# Substitutions in an antibody Fv against Q2FT37

The target was the protein with UniProt accession Q2FT37.

Target sequence: MGHHLKRVVSPKSWGIPRKTDKFVTKTSPGPHNKNALPIVVWARDQMGIVRNMKEAKHVLREREIIVNGRPVRHPDMGIGIFDIVSIPKSGKHYRILRDKKGRHVTIPIDEDAASSRLVKITNKTIVKGGRIQLNLRDGSNVLTDKQYKSGDSIVLSLKEGQKNEIIDHFPFQPGNMAMIIGGKHSGVVGRIIEHIPVPGSLPNRVILKDESSGESFETIDEYVVMVGRESPAIDRWGIEE

Starting Fv, numbered sequentially along each chain: VH: QVQLVQSGAEVKKPGASVKVSCKASGYTFTIYYMHWVRQAPGQGLEWVGWINPGNGVIFYAQKFRGRVTMTRDTSISTAYMELSRLRSDDTAVYYCAREYDWLFGYSDYWGRGTLVTVSS VL: QAVLTQPPSVSGAPGQRVTISCTGSSSNIGAGYDVHWYQQLPGTAPKLLIYGNSNRPSGVPDRFSGSKSGTSASLAITGLQAEDEADYYCQSWDSSLSAVVFGGGTQLTVL

Modelled complex:
């Protein structure tokens, strides 16, 4: 069921003029929460590849736009950071990232980079048969018999026949590289120096070193996404330094 | 009357850079991808990359990454391609070409080309 | 070496039919990517001739036709005319190179 936000209250991360229209498409409930960008806003307003909602609905009905390996059918479906958006017929592939001002940016990527996605593990659940279900930041889940921890990142294949196989793993630990996805330091790539657990309901703190400036800073663990081990996979993720 | 008007011929020495322009008219510049394609003398077509003029997003063929920069100025409906550290085998006619349909990726209008000659 | 293979030249007499092949692989035409064709008259820029395998843009005579099957595509020209003397290029997308790819070109001579 679609709802419309007034354009003046739309998230700044969408990068659209907030006062030019009375209403914009509201995202469906799901991953990326209120900062999710509706696919129609991406296609019409950020990319300029469709002119209006009618064109957007036609393109989506024809399954021309693929998000994280699945056709998008609804214009209010939300996309967010690290999502893969593909237009297979013309071979155009994109990763959604954030800039240093916290705005969604679209990074073109090649076919190989578009064949997998990076996702953070938020928690895990034991399911029927004693297997481990990893619950992921984007709202999806994956079954595994290997040991992974909350805060780690995994790389999932998007290749046909291998879809959702875990093909790489970036532990949340000192010395490994992370990208910050929220707060004052959104978009910064840094090396984990220290994880400071905080008892109770307060967020755990993380100290990182900004690789571009050499300066240390602090954020909360919610905002930390692991993007590599000792070296960032900059070309793989398209992260701007 | 779609037109793509390119800058004039250039003669450069190895190691230099060249910046070719492509001024668009007769259509809305920002809603069609612009490709750059080159053709060495007596040879076929070679794709360099594309730019989305509306948001500045670019994608380069692997061969040119690190040496090519594509930009645009939407106020004058002009796309640019800059190629650095020129070599003699960069001698070619450089075309801009408008991608009509972002979904299928074909080019319906081409500029007349800009000859870039790299010689010592 | 061009990713898409075309014969270097073909010839025909006025009024005849000629075909120009464009052979690809499993990473381009064989992966289902469309084939587009361009005509390049001597000393001029390429001009779109066929798009989406078989569609003609407005202004292209119906004696030009295209088709695609398997990993190959074909351009057919019927009722050959002197003004058809040009170079012809096929274009597709290649997923392994992440690139637009062209054929090596075919020089058509009208006898």
């Amino acid at each position: 069921m679609g709802h419309h936000l007034k354009r003046v209250v739309s998230p700044k991360s969408w990068g659209i003029p907030r006062k030019t229209d009375k209403f914009v498409t509201k995202t469906s409930p799901g991953p990326h929460n209120k900062n999710a960008l509706p696919i129609v806003v991406w296609a019409r307003d950020q990319m300029g590849i469709v002119r209006n909602m009618k064109e957007a609905k036609h393109v989506l009905r024809e399954r021309e736009i693929i998000v994280n390996g699945r056709p998008v059918r609804h214009p209010d479906m939300g996309i967010g950071i690290f999502d893969i958006v593909s237009i297979p017929k013309s071979g155009k592939h994109y990763r959604i990232l954030r800039d240093k001002k916290g705005r969604h940016v679209t990074i073109p990527i090649d076919e190989d980079a578009a064949s997998s996605r990076l996702v953070k593990i938020t928690n895990k659940t034991i399911v029927k048969g004693g297997r481990i279900q990893l619950n992921l930041r984007d709202g999806s889940n994956v079954l595994t018999d290997k040991q992974y921890k909350s805060g780690d990142s995994i790389v999932l294949s998007l290749k046909e026949g291998q879809k959702n196989e875990i093909i790489d793993h970036f532990p949340f630990q000192p010395g490994n590289m992370a990208m910050i996805i929220g707060g004052k330091h959104s978009g910064v790539v840094g090396r984990i120096i220290e994880h400071i657990p905080v008892p109770g309901s307060l967020p755990n703190r993380v100290i990182l070193k900004d690789e571009s400036s050499g300066e240390s800073f602090e954020t909360i663990d919610e905002y930390v996404v692991m993007v590599g081990r000792e070296s960032p996979a900059i070309d793989r993720w398209g992260i701007e330094e | 009357q779609v037109q793509l008007v390119q800058s004039g011929a250039e003669v450069k020495k190895p190691g230099a850079s060249v910046k070719v322009s492509c001024k668009a008219s007769g259509y809305t510049f920002t809603i069609y991808y612009m490709h750059w394609v080159r053709q060495a003398p007596g040879q076929g077509l070679e794709w360099v990359g594309w730019i989305n003029p509306g948001n500045g997003v670019i994608f380069y063929a692997q061969k040119f990454r690190g040496r090519v920069t594509m930009t645009r100025d939407t106020s004058i409906s002009t796309a640019y391609m800059e190629l650095s550290r020129l070599r003699s085998d960069d001698t070619a006619v450089y075309y801009c070409a408008r991608e009509y349909d972002w979904l299928f990726g074909y080019s319906d209008y081409w500029g007349r080309g800009t000859l870039v000659t790299v010689s010592s | 070496q061009a990713v898409l293979t075309q014969p270097p030249s073909v010839s025909g007499a006025p009024g005849q039919r000629v075909t120009i092949s464009c052979t690809g692989s499993s990473s381009n035409i064989g992966a289902g990517y469309d084939v587009h064709w361009y005509q390049q008259l001597p000393g001029t820029a390429p001009k779109l001739l066929i798009y989406g395998n078989s569609n003609r843009p407005s202004g292209v005579p119906d004696r030009f036709s295209g088709s695609k099957s398997g990993t190959s595509a074909s351009l057919a020209i019927t009722g050959l005319q002197a003004e058809d003397e040009a170079d012809y290029y096929c274009q597709s997308w290649d997923s392994s190179l992440s690139a637009v790819v062209f054929g090596g070109g075919t020089q058509l001579t009208v006898l």

All structures and binding outcomes here were computed, and none was measured.

Trial 1. The variant with W to V at heavy position 102 was predicted to bind far less tightly than the parent sequence and was dropped. In CDR-H3, W102 had packed against target I49, V59 and I87 and hydrogen-bonded to the I49 backbone and to S90. The variant could not be placed reliably; valine may have been too short for this hydrophobic patch.

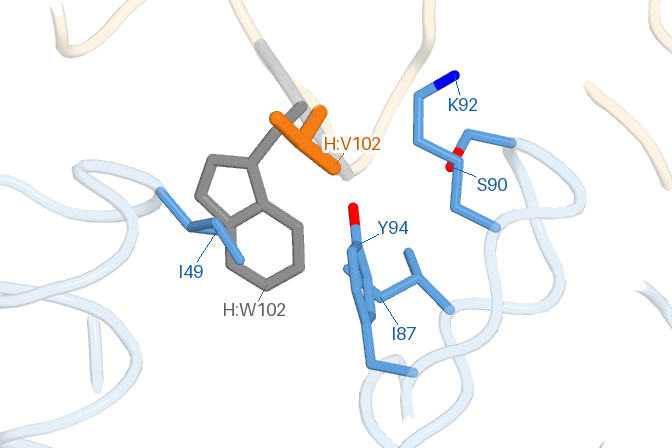
W (gray) to V (orange) at heavy position 102, with the parent laid onto the new pose and target I49, I87, S90, K92 and Y94 in blue. In every panel, a dashed line is a polar contact in that particular model; the description keeps to bonds found in a majority of the models.

Trial 2. For I to D at heavy position 31, the predicted consequence was a large loss in complex formation, and the parent sequence stayed. In CDR-H1, I31 had only grazed target G48. That contact did not explain the loss, and the variant's placement was uncertain.

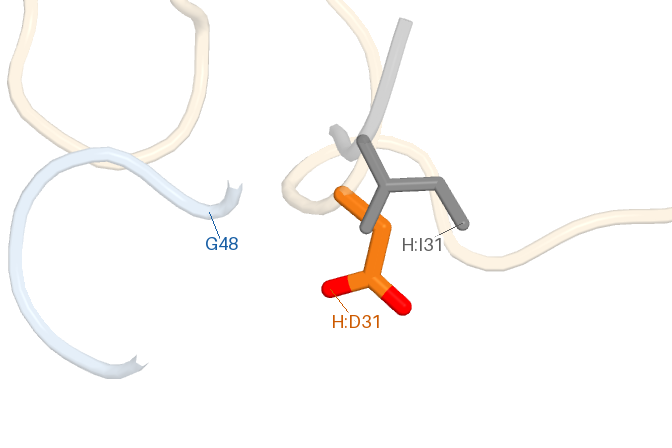
I to D at heavy position 31, with target G48.

Trial 3. Under I to H at heavy position 31, predicted affinity went up, and the substitution was carried forward. Histidine kept the faint contact with target G48 and brushed R51, while heavy Y33 gained packing against target I49. The benefit may therefore have been partly indirect.

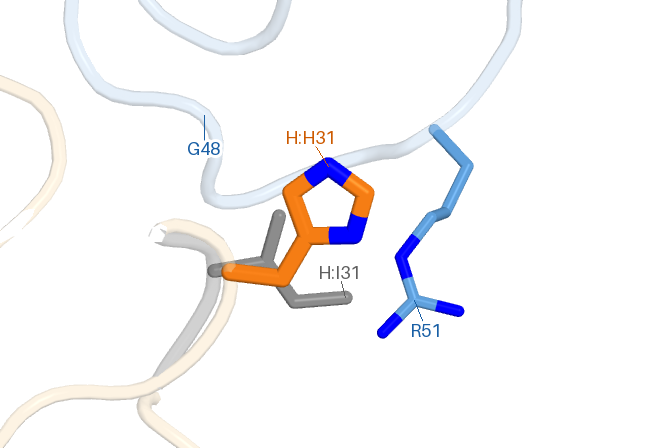
I to H at heavy position 31, with target G48 and R51.

Trial 4. N to D at heavy position 52 was a large loss for predicted binding and was not kept. In CDR-H2, N52 had hydrogen-bonded to the backbone of target M47. The variant gave no dependable structure. Aspartate is similar in size but charged and lacks the amide donor, which that bond may have required.

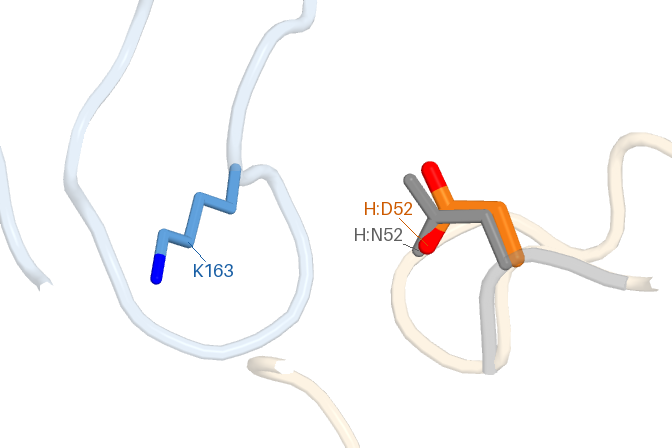
N to D at heavy position 52, with the parent laid onto the new pose and target K163 drawn.

Trial 5. With S to G at light position 98, computed affinity fell sharply, and serine was retained. In CDR-L3, S98 had rested against target D110 and hydrogen-bonded to the E111 backbone. The new contacts were uncertain, but removing the hydroxyl and loosening the loop could both have contributed.

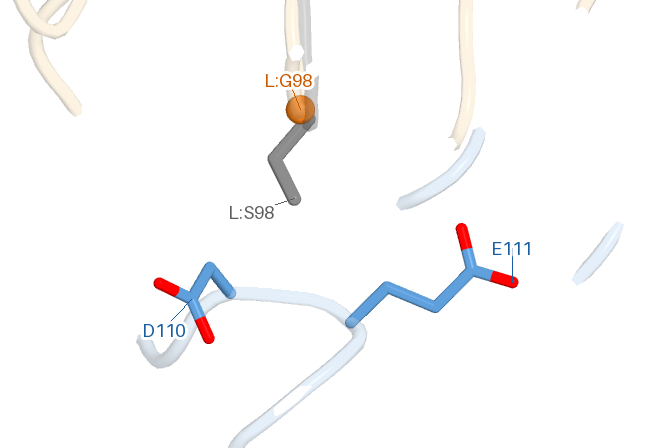
S to G at light position 98, with target D110 and E111.

Trial 6. A variant with W to I at heavy position 102 and W to L at light position 93 was built from the parent sequence. It was predicted to be about as strong a binder and was not adopted. Heavy I102 still contacted target I49, I87 and S90, but lost V59, I65 and the hydrogen bonds to I49 and K92. Light L93 stayed against target G91, trading a hydrogen bond to E111 for packing on S90. Heavy L103 and F104 lost their contacts with target K89, and L103 its bond to target S90, while heavy H31 settled against target G48. Isoleucine may have covered the hydrophobic patch better than valine, although it was not tested alone.

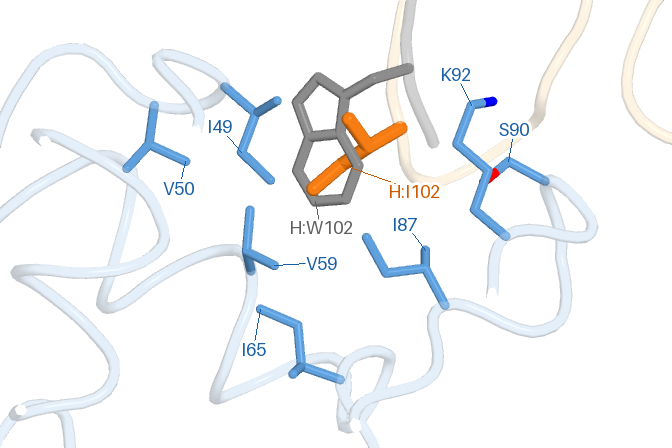
W to I at heavy position 102, with target I49, V59, I65, I87, S90 and K92.

Trial 7. The variant with L to Y at heavy position 103 was predicted to bind far more tightly and became the parent sequence. Leucine had lain against target E64 and K89, with a backbone-to-backbone hydrogen bond to S90. Tyrosine kept these, reached target R63 and I87, and hydrogen-bonded to the E64 backbone. Salt bridges formed from heavy D101 to target R63 and from light D34 to target K89, though heavy Y33 left target I49. A ring with a polar tip plausibly suited this mix of charged and hydrophobic residues.

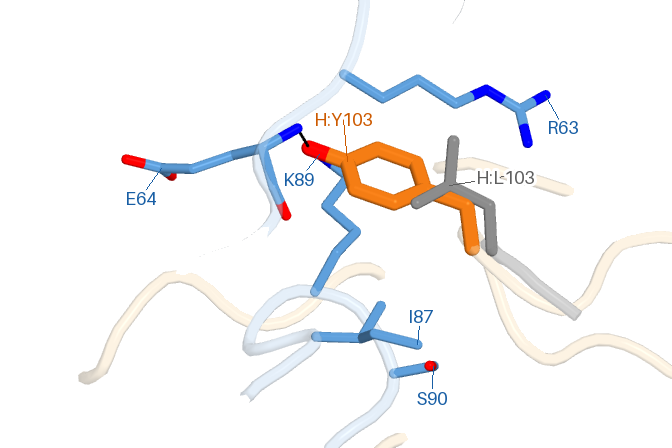
L to Y at heavy position 103, with target R63, E64, I87, K89 and S90.

Trial 8. For H to W at heavy position 31 together with F to G at heavy position 104, the modelled result was a large loss in binding, and both were discarded. Heavy H31 had lightly touched target G48 and R51, and heavy F104 had packed against target K89. No reliable complex emerged. Added bulk at 31 or a more flexible loop at 104 could have been responsible.

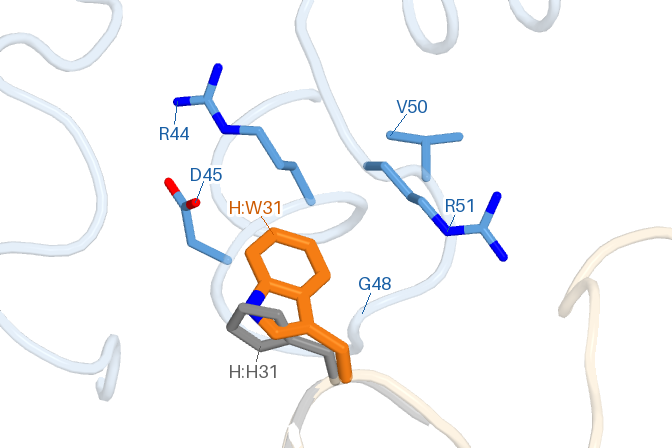
H to W at heavy position 31, with the parent laid onto the new pose and target R44, D45, G48, V50 and R51 drawn.

Trial 9. Under N to Y at heavy position 52 and Y to D at heavy position 103, predicted affinity went down steeply, and the parent sequence stood. The variant's position on the target was unresolved. It lacked both the amide that had bonded to target M47 and the ring that had met target R63, E64, I87 and K89, so either substitution could have mattered.

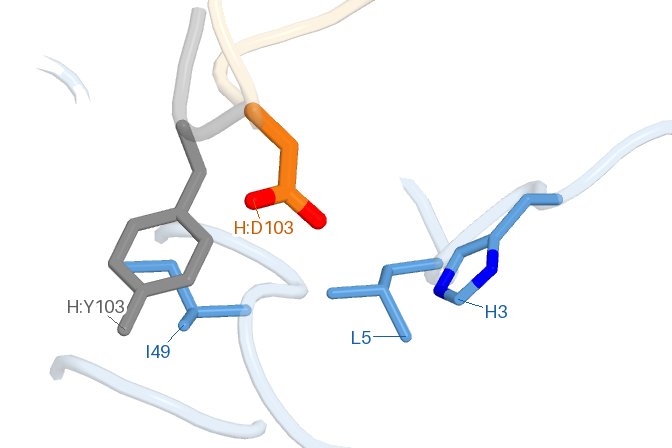
Y to D at heavy position 103, with the parent laid onto the new pose and target H3, L5 and I49 drawn.

Trial 10. Y to D at heavy position 103, alone, was a large loss for predicted binding and was rejected. Again no trustworthy structure resulted. Aspartate probably could not replace the ring's packing and may have been repelled by target E64. This substitution could account for trial 9, leaving the effect of heavy Y52 unknown.

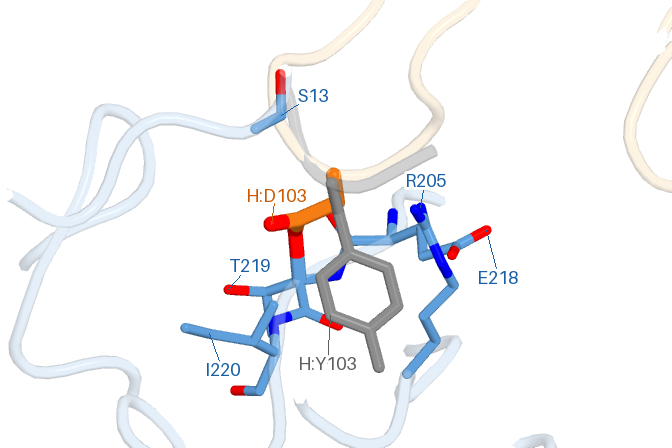
Y to D at heavy position 103, with the parent laid onto the new pose and target S13, R205, E218, T219 and I220 drawn.

Trial 11. With G to Q at heavy position 54 and Y to I at heavy position 103, predicted affinity rose slightly, and both were carried forward. Heavy G54 had made no steady contact, whereas glutamine hydrogen-bonded to the backbone of target D45 and packed against M47 and G48. Heavy I103 kept only the contacts leucine had made, with target E64, K89 and S90. Both salt bridges from trial 7 disappeared, as did the bond from heavy W102 to target K92, while heavy Y33 regained target I49. Glutamine may have offset the smaller side chain at 103, but neither substitution was isolated.

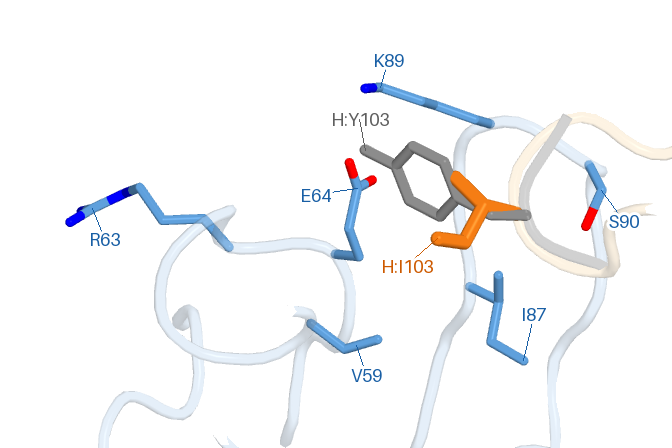
Y to I at heavy position 103, with target V59, R63, E64, I87, K89 and S90.

Trial 12. A variant was built with N to Q at heavy position 55 and F to S at heavy position 104. It was modelled as neither a stronger nor a weaker binder, and the parent sequence remained. Heavy Q55 exchanged a hydrogen bond to the target Q46 backbone for packing on Q46 and M47. Heavy S104 only skimmed target K89 and S90, and heavy F59 left target P108. New packing by heavy H31, N52 and V57 may have compensated.

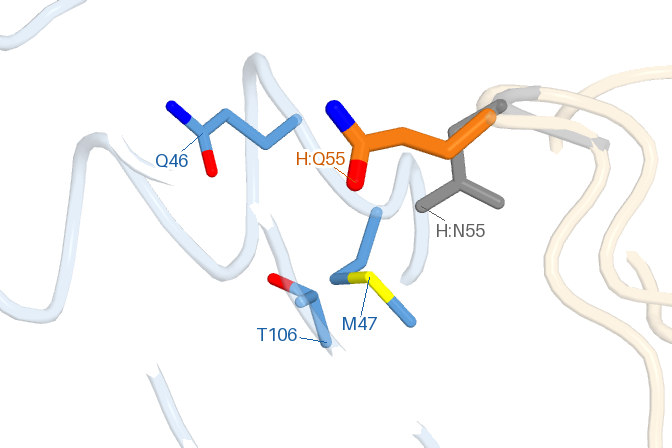
N to Q at heavy position 55, with target Q46, M47 and T106.

Trial 13. The variant with V to W at heavy position 57 was predicted to bind less tightly and was dropped. Valine had touched only target P108; tryptophan also reached W42, Q46, M47, Y94 and T106. However, heavy Q54 and W102 lost their hydrogen bonds to the backbone of target D45 and I49, respectively. The bulky ring may have shifted the loops at a cost that outweighed its packing.

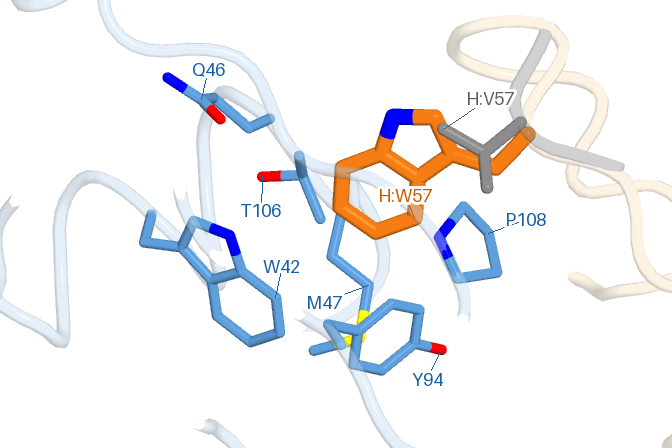
V to W at heavy position 57, with target W42, Q46, M47, Y94, T106 and P108.

Trial 14. H to E at heavy position 31 made essentially no difference to predicted complex formation, and histidine stayed. Both side chains packed against target R51, and the glutamate's backbone also hydrogen-bonded to target R7. Heavy Y32 and Y100 gained contacts near the target's N-terminus, while heavy Y33 lost target I49. Negative charge alone therefore seemed an unlikely explanation for trial 2.

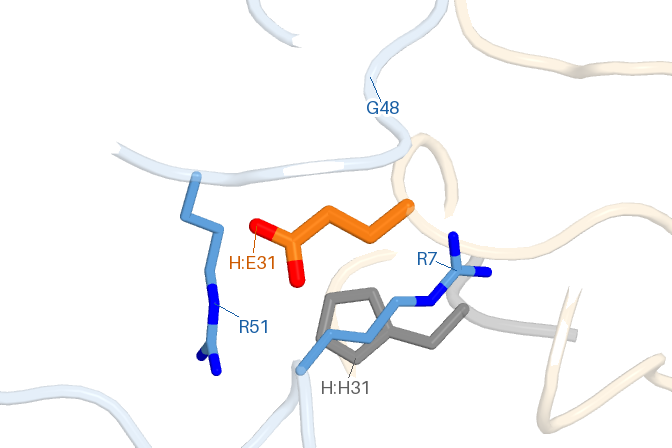
H to E at heavy position 31, with target R7, G48 and R51.

The best design came from trial 11. It carried heavy H31, Q54 and I103 and was predicted to bind far better than the start, with a confidently modelled interface.

Final sequence: VH: QVQLVQSGAEVKKPGASVKVSCKASGYTFTHYYMHWVRQAPGQGLEWVGWINPQNGVIFYAQKFRGRVTMTRDTSISTAYMELSRLRSDDTAVYYCAREYDWIFGYSDYWGRGTLVTVSS VL: QAVLTQPPSVSGAPGQRVTISCTGSSSNIGAGYDVHWYQQLPGTAPKLLIYGNSNRPSGVPDRFSGSKSGTSASLAITGLQAEDEADYYCQSWDSSLSAVVFGGGTQLTVL

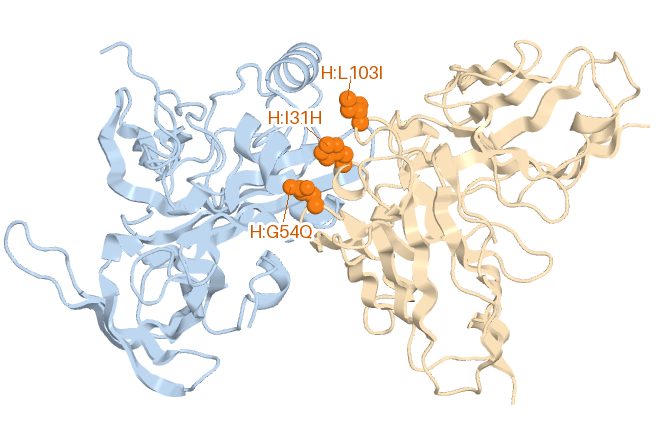
The final complex, with the target pale blue, the binder pale orange and side chains that differ from the start as orange spheres.

The predictions favored a sizeable hydrophobic residue at heavy 102 against target I49 and I87, and tyrosine at heavy 103, or isoleucine when paired with heavy Q54. They favored neutral polar side chains that bonded to the target backbone at heavy 52, heavy 54 and light 98, and histidine or glutamate at heavy 31. Heavy Y33, W50 and E99 around target K92, and heavy F59 along target P108 to D110, also carried the interface but were never varied. The predictions disfavored aspartate at heavy 31, 52 or 103, valine at heavy 102, tryptophan at heavy 57, glycine at light 98, and heavy W31 combined with G104.